The target was UDP-3-O-(3-hydroxymyristoyl)glucosamine N-acyltransferase from Nitrosopumilus.

Target sequence: MTNVDPSAIIGNGVKMQESTVIEGGAKIGDNCVLGNKVVIEKHAVIGNGVTMDDGCVIERKVNVGNDCKFGNKVVVEGHAVIGNNVKMGDDIILEKDTTVLDNAIIETGTVLPAGKTFPDGITSKAKYHPS

Starting minibinder: SEVLSPEVLASLREAFERYAELRRENPEFSEEVDDRARALFAEVFRAHVERVGGFSPKELRGARFLFKRYAGMIRFFLEHNFGATFEEFIRFLQ

Backbone model:
Amino acid sequence: MTNVDPSAIIGNGVKMQESTVIEGGAKIGDNCVLGNKVVIEKHAVIGNGVTMDDGCVIERKVNVGNDCKFGNKVVVEGHAVIGNNVKMGDDIILEKDTTVLDNAIIETGTVLPAGKTFPDGITSKAKYHPS
Amino acid sequence: SEVLSPEVLASLREAFERYAELRRENPEFSEEVDDRARALFAEVFRAHVERVGGFSPKELRGARFLFKRYAGMIRFFLEHNFGATFEEFIRFLQ
């Protein structure tokens, strides 16, 4: 049994597990696959074709683009903006107001500090590792 | 099914009750109320970590994920079940 607020807008072909929670005003595009124990908070917007494994938390007013793939235990904090075709491993925290550019690859265990953009600078190939 | 330690359950009960009180006092959603909710959840988490102690960096990250997930579940549950008890929330999870 899924726990979806009646005001959430869910696209066609969305698959989600019973334990996943979708809060009010959230919008989820077509063909998304959400695993177990996922929480999509108020007014978050998820694009089309997004896959999330288990235990992800997408906080209020986060925007996630199309065709992203998130591993297990990815937390995207409030107002963060994630582009299209972003691939994330496991155990990741994107702190509030962060920006992830299109096509970025974020490796397992990354913490992107509040307000930062990844990739940073001229090169878009390097993974971000906070020291 | 997930088994929560007594320490985690006690902390989640505190978070649940404080959030329920916040929403009783502020029945209409606003970003200010949500910011206050996030602050109280963060405070409960910090108190939990201090009280239990001994967290490795990996364990601390895992606990942070767990508390953020349950905070979302608490918000969802109470938004649709105003006046519910923590025991009812625990049953909802199962």
């Amino acid at each position: 049994m899924t726990n979806v607020d009646p005001s959430a807008i869910i696209g066609n072909g969305v698959k989600m597990q019973e334990s996943t929670v979708i809060e009010g005003g959230a919008k989820i595009g077509d063909n998304c696959v959400l695993g177990n124990k996922v929480v999509i908070e108020k007014h978050a917007v998820i694009g089309n074709g997004v896959t999330m494994d288990d235990g992800c938390v997408i906080e209020r007013k986060v925007n996630v683009g199309n065709d992203c793939k998130f591993g297990n235990k990815v937390v995207v904090e409030g107002h963060a903006v994630i582009g299209n075709n972003v691939k994330m491993g496991d155990d990741i925290i994107l702190e509030k107001d962060t920006t992830v550019l299109d096509n970025a690859i974020i490796e397992t265990g990354t913490v992107l500090p509040a307000g930062k953009t990844f990739p940073d600078g001229i090169t878009s190939k390097a993974k971000y590792h906070p020291s | 099914s997930e088994v929560l330690s007594p320490e985690v359950l006690a902390s989640l009960r505190e978070a649940f009750e404080r959030y329920a009180e916040l929403r009783r006092e502020n029945p209409e959603f606003s970003e200010e109320v949500d910011d206050r909710a996030r602050a109280l959840f963060a405070e409960v988490f910090r108190a939990h970590v201090e009280r239990v102690g001994g967290f490795s960096p990996k364990e601390l990250r895992g606990a942070r994920f767990l508390f953020k997930r349950y905070a979302g579940m608490i918000r969802f549950f109470l938004e649709h079940n105003f006046g519910a008890t923590f025991e009812e929330f625990i049953r909802f999870l199962q």

All structures and effects on binding described here came from predicting each complex and scoring its interface, not from measurement.

The first variant combined Asp34Glu in the binder's helix 2 with Glu79Gln in helix 3. Asp34 had formed a salt bridge with the target's Arg60, and Glu79 with its Lys42. The pair came out behind in the prediction, leaving the starting design as the incumbent. The variant could not be placed reliably on the target, so there were no contacts to show whether lengthening one acid or neutralizing the other was responsible.

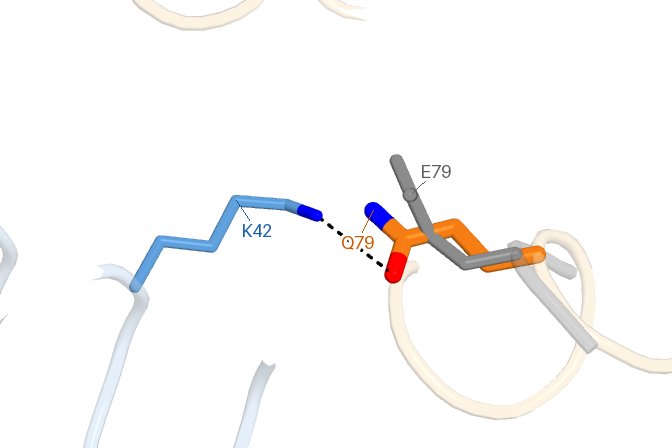
Glu79Gln beside target Lys42, with the old side chain in gray, the new one in orange and the target in blue. The close-ups each come from a single predicted structure, whose polar contacts are dashed; the text goes by what most predictions agree on, which may be fewer bonds.

Phe65Asp and Gly72Asn both altered helix 3, where Phe65 rested against target Lys73 and Val75, and Gly72 grazed target Glu23, Val39 and Glu41. The calculation disfavored this variant and found no dependable binding pose. A charge beside a valine, or a side chain where glycine had left room, may have been hard to accommodate.

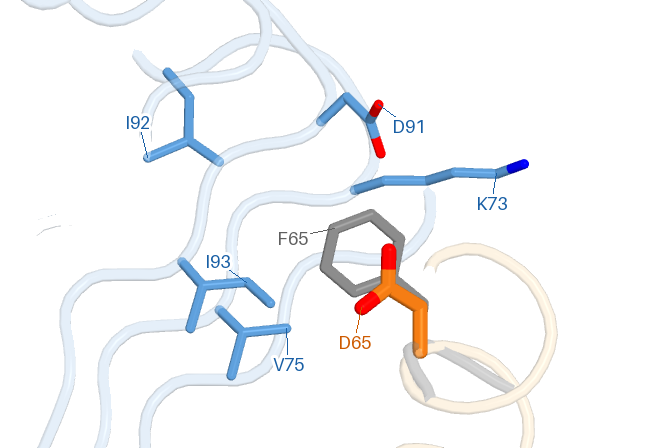
Phe65Asp, laid onto the earlier design's pose, with target Lys73, Val75, Asp91, Ile92 and Ile93.

Arg38Asp reversed a charge in helix 2. The arginine had paired with target Glu41 and Glu59 but also lay near the positive target Arg60. The modelled interface improved, and this variant became the incumbent. Asp38 formed a salt bridge with Arg60, while binder Asp34 switched its bridge from that arginine to target Lys42. Turning repulsion from Arg60 into attraction probably outweighed the pairings given up.

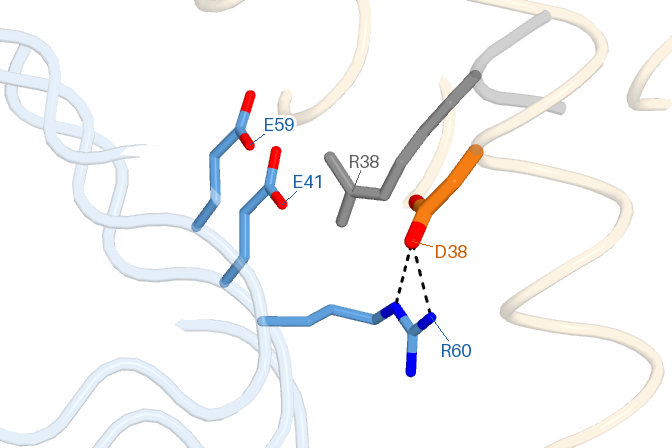
Arg38Asp among target Glu41, Glu59 and Arg60.

Arg61Ser shortened a helix 3 residue that lay against target Gly109 and hydrogen-bonded to its backbone. The variant was inferior by the score and was dropped. No trustworthy pose emerged, which suggested that the arginine's reach helped locate this end of the helix.

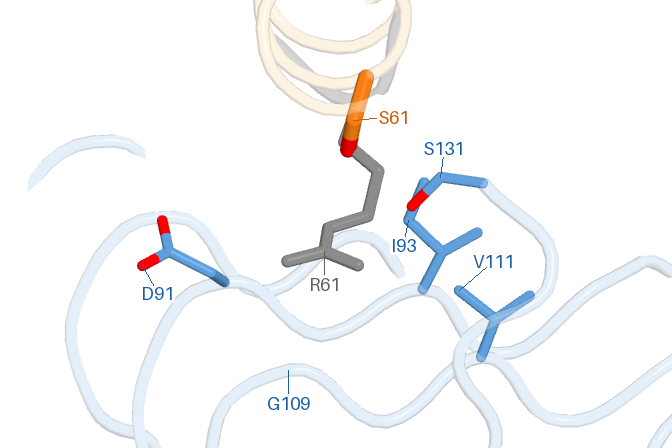
Arg61Ser with target Asp91, Ile93, Gly109 and Val111.

Pro57Glu and Phe65Ser came next, both in helix 3. Pro57 had no lasting contact with the target, while Phe65 lay over target Gly55, Lys73 and Val75. The modelled interface improved greatly, and both substitutions joined Arg38Asp in the incumbent. Glu57 found no regular partner and Ser65 only skimmed the surface, but binder Arg61 traded its hydrogen bond to target Gly109 for a salt bridge with target Asp91. Binder Arg69 also escaped its charge conflict with target Lys37. A smaller residue at 65 may have let the helix settle better, although replacing the proline could also have adjusted it.

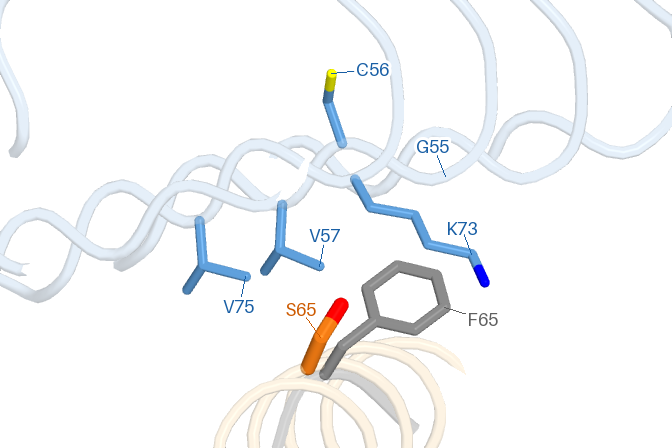
Phe65Ser with target Gly55, Val57, Lys73 and Val75.

Phe29Pro and Phe82Pro put prolines into the binder's loops. Phe29 had only brushed target Lys42, and Phe82 made no consistent contact. The prediction was about level, so the incumbent stayed. Pro29 kept the light touch, and the salt bridge from binder Glu79 to Lys42 disappeared. Neither ring seemed important to the interface.

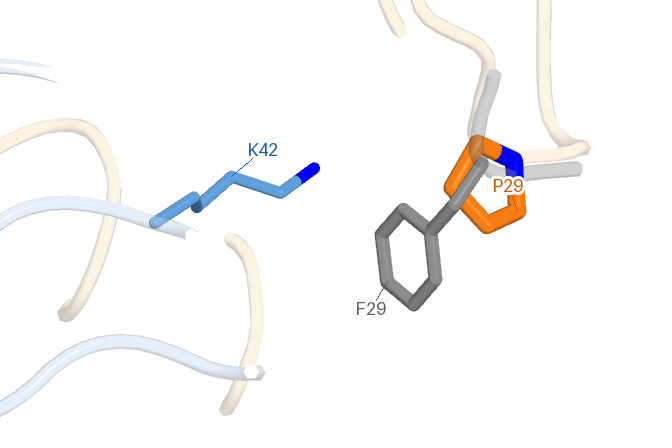
Phe29Pro next to target Lys42.

Phe29Pro was then paired with Phe92Trp in helix 4, where the phenylalanine leaned on target Asn3. The calculation had no real preference, and neither substitution was kept. Trp92 reached target Val21 as well as Asn3, while binder Lys68 lost touch with target Val57. There appeared to be room for a larger ring, with no net benefit.

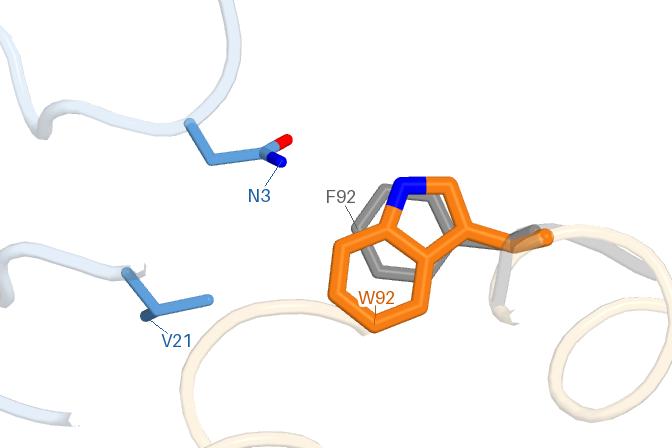
Phe92Trp with target Asn3 and Val21.

Phe76Tyr and Glu79Asp were conservative changes in helix 3. Phe76 covered target Asn3, Val4, Asp5 and Val21, and Glu79 paired with target Lys42. The variant roughly tied with the incumbent by the score and was set aside. Tyr76 kept the packing except against Val4, and Asp79 still reached Lys42, so preserving the ring and the charge was apparently enough.

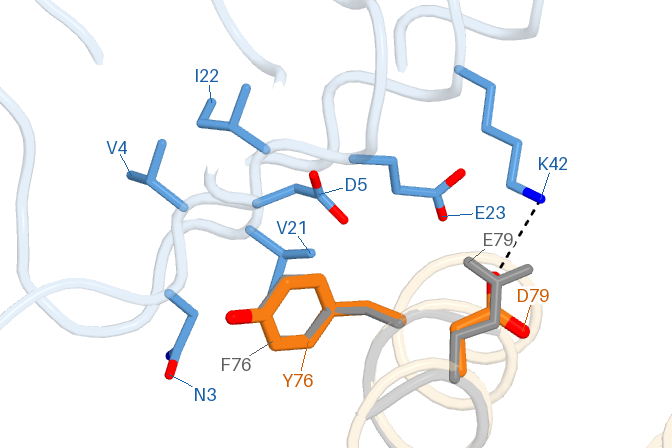
Phe76Tyr and Glu79Asp with target Asn3, Val4, Asp5, Val21 and Lys42.

Asp38Ala removed the binder carboxylate that bridged to target Arg60 while sitting near target Glu41. This substitution was expected to hurt badly and was rejected. Alanine made no stable contact, and binder Asp34 lost its bridge to target Lys42. Relief from the neighboring glutamate evidently did not compensate, implying that Arg38Asp had done more than remove a positive charge: the acid itself was useful.

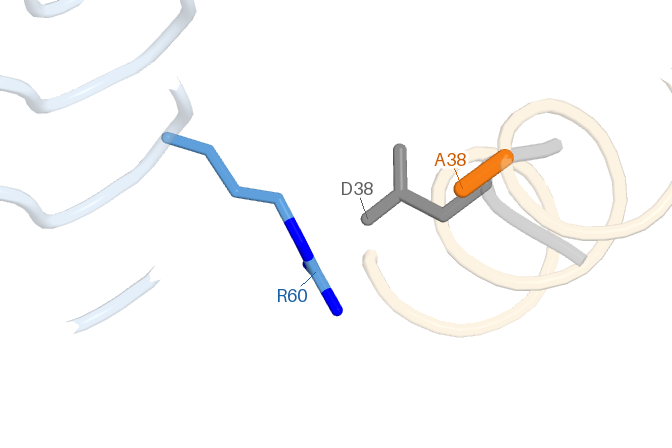
Asp38Ala opposite target Arg60.

Ser56Thr, at a binder loop position with no regular target partner, accompanied Phe76Tyr, whose original ring lay on target Asn3, Val4, Asp5 and Val21. The modelled interface was about as good as before, and the incumbent remained. Thr56 stayed uninvolved, while Tyr76 hydrogen-bonded to the backbone of Val4. Such a bond may do little more than repay the cost of taking its partners out of water.

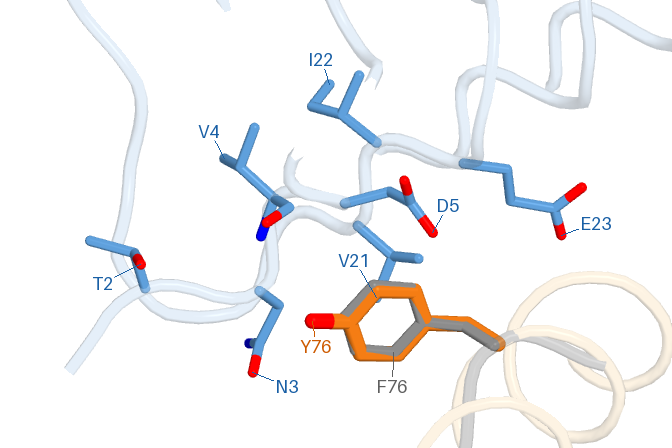
Phe76Tyr with target Asn3, Val4, Asp5 and Val21.

Glu31Lys and Phe92Tyr changed helices 2 and 4. Glu31 had formed a salt bridge with target Lys61, and Phe92 had touched target Asn3. The variant came out far behind in the prediction and was discarded. Lys31 no longer held the target, whereas Tyr92 hydrogen-bonded to Asn3 and met target Met1. The broken charge pair was the likelier cause, though this variant alone could not separate the substitutions.

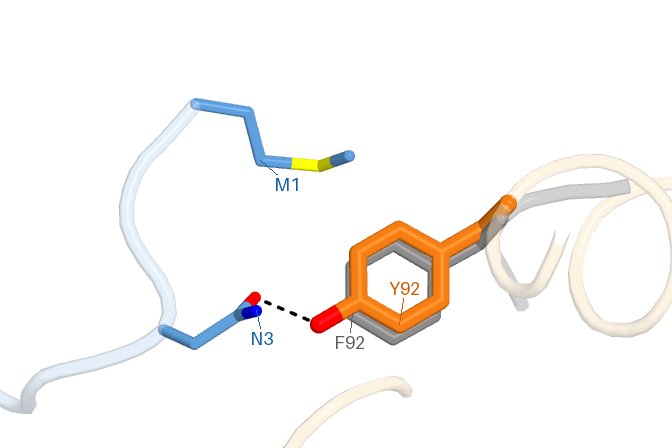
Phe92Tyr with target Met1 and Asn3.

Phe29Pro was also tried alone, replacing the loop ring that grazed target Lys42. It made no appreciable difference to the score and was not adopted. Proline touched Lys42 just as lightly, and binder Glu79 again lost its bridge to that lysine. That bridge therefore looked dispensable here, perhaps because binder Asp34 also paired with Lys42.

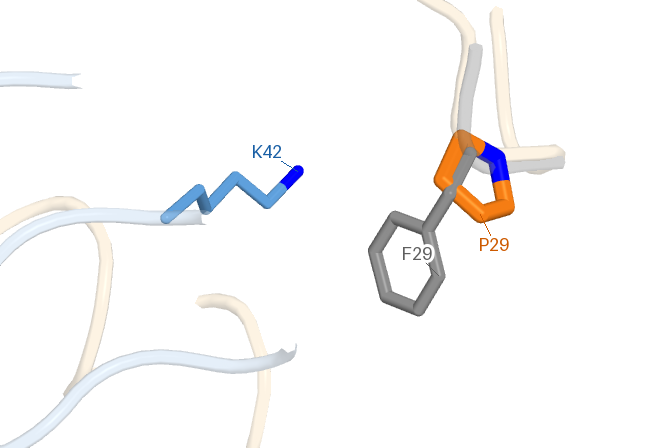
Phe29Pro and the target's Lys42.

His80Tyr enlarged a helix 3 residue that both pressed against target Asp5 and hydrogen-bonded to it. The modelled interface deteriorated sharply, so histidine was retained. Tyrosine kept a hydrogen bond but lost the packing. Binder Asp34 and Glu79 also lost contacts with target Lys42, as did binder Arg75 with target Glu23. Fitting the longer side chain against Asp5 may have displaced the surrounding interface.

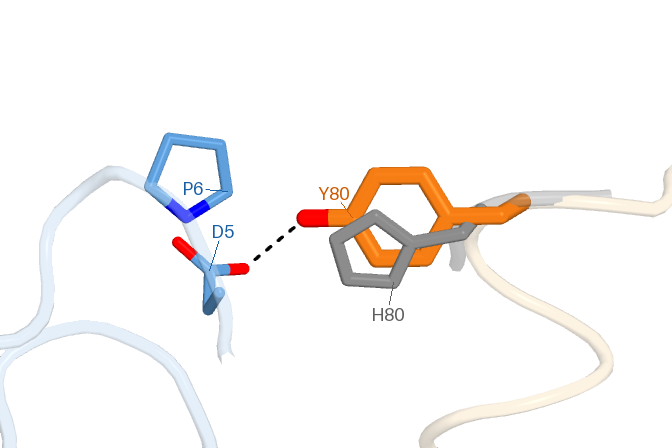
His80Tyr beside target Asp5 and Pro6.

Ser65Met was combined with Glu79Gln. The serine had lightly touched target Gly55, Val57, Lys73 and Val75, and the glutamate had bridged to target Lys42. The calculation strongly disfavored the pair, and the incumbent stood. Met65 nestled against target Val75, Asp91, Ile92 and Ile93, but binder Arg61 lost its packing and backbone hydrogen bond with Asp91, and Gln79 merely brushed Lys42. Since the Glu79 bridge had been lost harmlessly before, crowding by methionine was a plausible explanation, although a cost from glutamine could not be excluded.

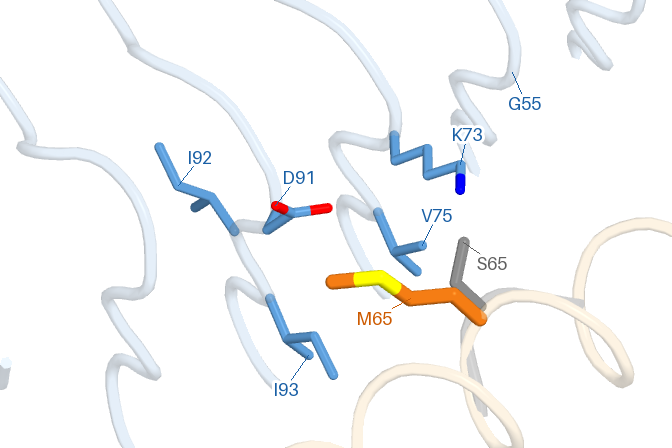
Ser65Met with target Val75, Asp91, Ile92 and Ile93.

Arg61Asn came with Phe92Leu. Arg61 had stretched across target Asp91, Ile93 and Gly109, holding Asp91 by a salt bridge and a backbone hydrogen bond, while Phe92 sat against target Asn3. This variant was inferior by the score and went no further. Asn61 retained only the contact with Ile93, and Leu92 had no persistent partner. Both replacements probably lacked reach, and their shares of the loss were unresolved.

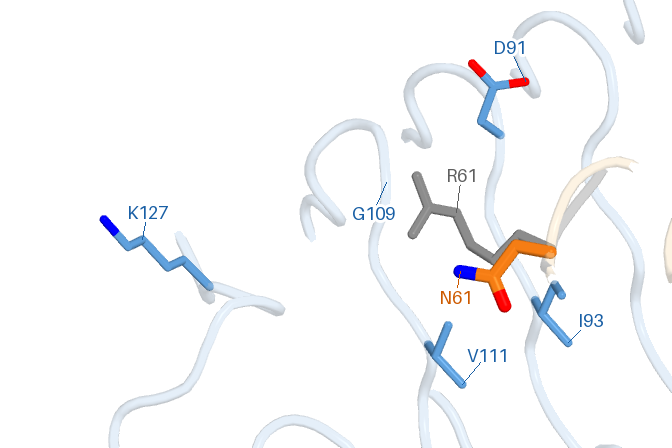
Arg61Asn with target Asp91, Ile93, Gly109 and Val111.

Glu31Arg, on its own, replaced the helix 2 acid paired with target Lys61. It fell far behind in the prediction, and glutamate stayed. Arg31 put a positive charge beside the lysine, turning attraction into likely repulsion. Together with the variant containing Glu31Lys, this pointed to a need for negative charge at this position.

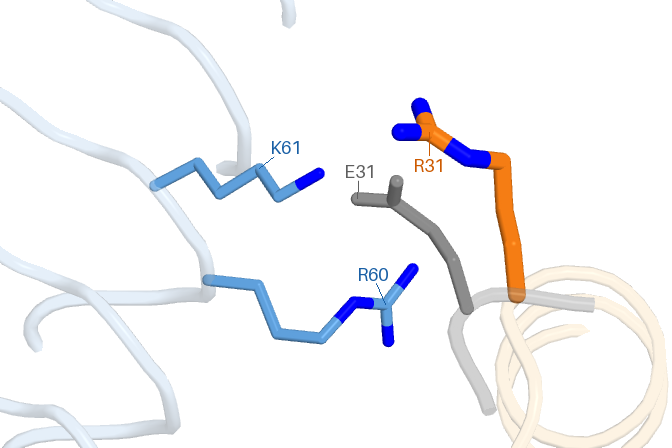
Glu31Arg near target Arg60 and Lys61.

Met73Ile introduced a branched side chain where helix 3 rested on target Val39. The change was expected neither to help nor to hurt and was not carried forward. Isoleucine kept the Val39 contact, suggesting that either hydrophobic residue could cover this small patch.

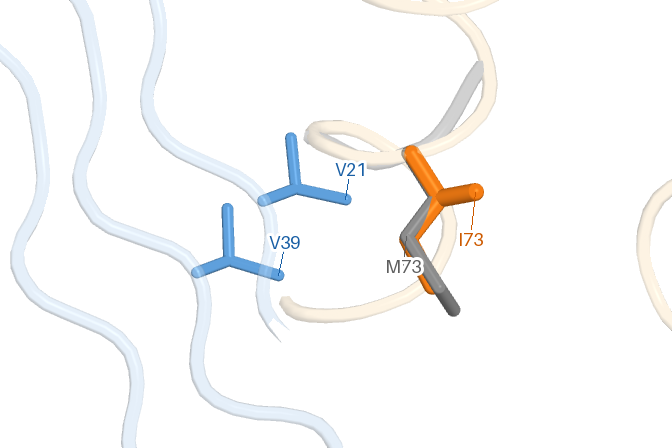
Met73Ile with target Val21 and Val39.

Glu2Asp and Asp38Gln were tested together. Glu2, in the binder's N-terminal loop, had glanced off target Lys37, while Asp38 bridged to target Arg60. The modelled interface deteriorated greatly. Asp2 gained a salt bridge with Lys37 and Gln38 a hydrogen bond with target Glu41, and binder Asp34 swung from target Lys42 back to Arg60. As with alanine, losing the charge at 38 probably disrupted an arrangement in which Asp38 served Arg60 and left Asp34 free for Lys42.

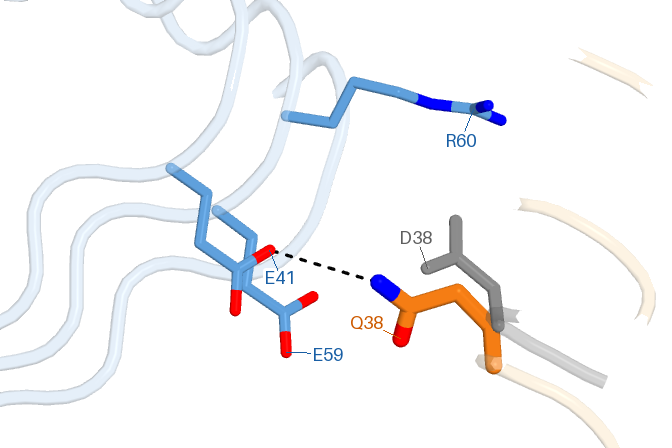
Asp38Gln among target Glu41, Glu59 and Arg60.

The best design overall was therefore the incumbent carrying Arg38Asp, Pro57Glu and Phe65Ser. It was far superior to the start by the score, and its interface was predicted with confidence.

Final sequence: SEVLSPEVLASLREAFERYAELRRENPEFSEEVDDRADALFAEVFRAHVERVGGFSEKELRGARSLFKRYAGMIRFFLEHNFGATFEEFIRFLQ

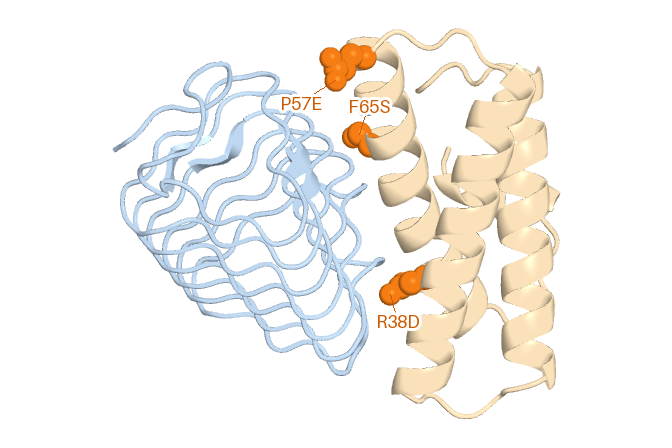
The whole final complex, with the target in pale blue, the binder in pale orange and the side chains that differ from the start as orange spheres.

For this target, the predictions favored an acidic face on binder helix 2: Glu31 against target Lys61, Asp34 against target Lys42, and Asp35 and Asp38 against target Arg60. Positions 31 and 38 had the clearest support from single substitutions. Early in helix 3, long basic side chains suited the target's acids, with Arg61 reaching target Asp91. Binder Arg64 paired with target Glu77 and Glu95, and binder Lys68 with target Glu59 and Glu77, although neither was varied.

Elsewhere on the binder, the predictions favored histidine at 80 against target Asp5 and a small, neutral residue at 65, with the caveat that serine arrived together with Glu57. They accepted methionine or isoleucine at 73, phenylalanine or tyrosine at 76, either acid at 79, and phenylalanine or tryptophan at 92. They argued against a positive charge at 31, losing the acid at 38, shortening 61, tyrosine at 80 and probably bulk at 65, even where that bulk made new contacts of its own.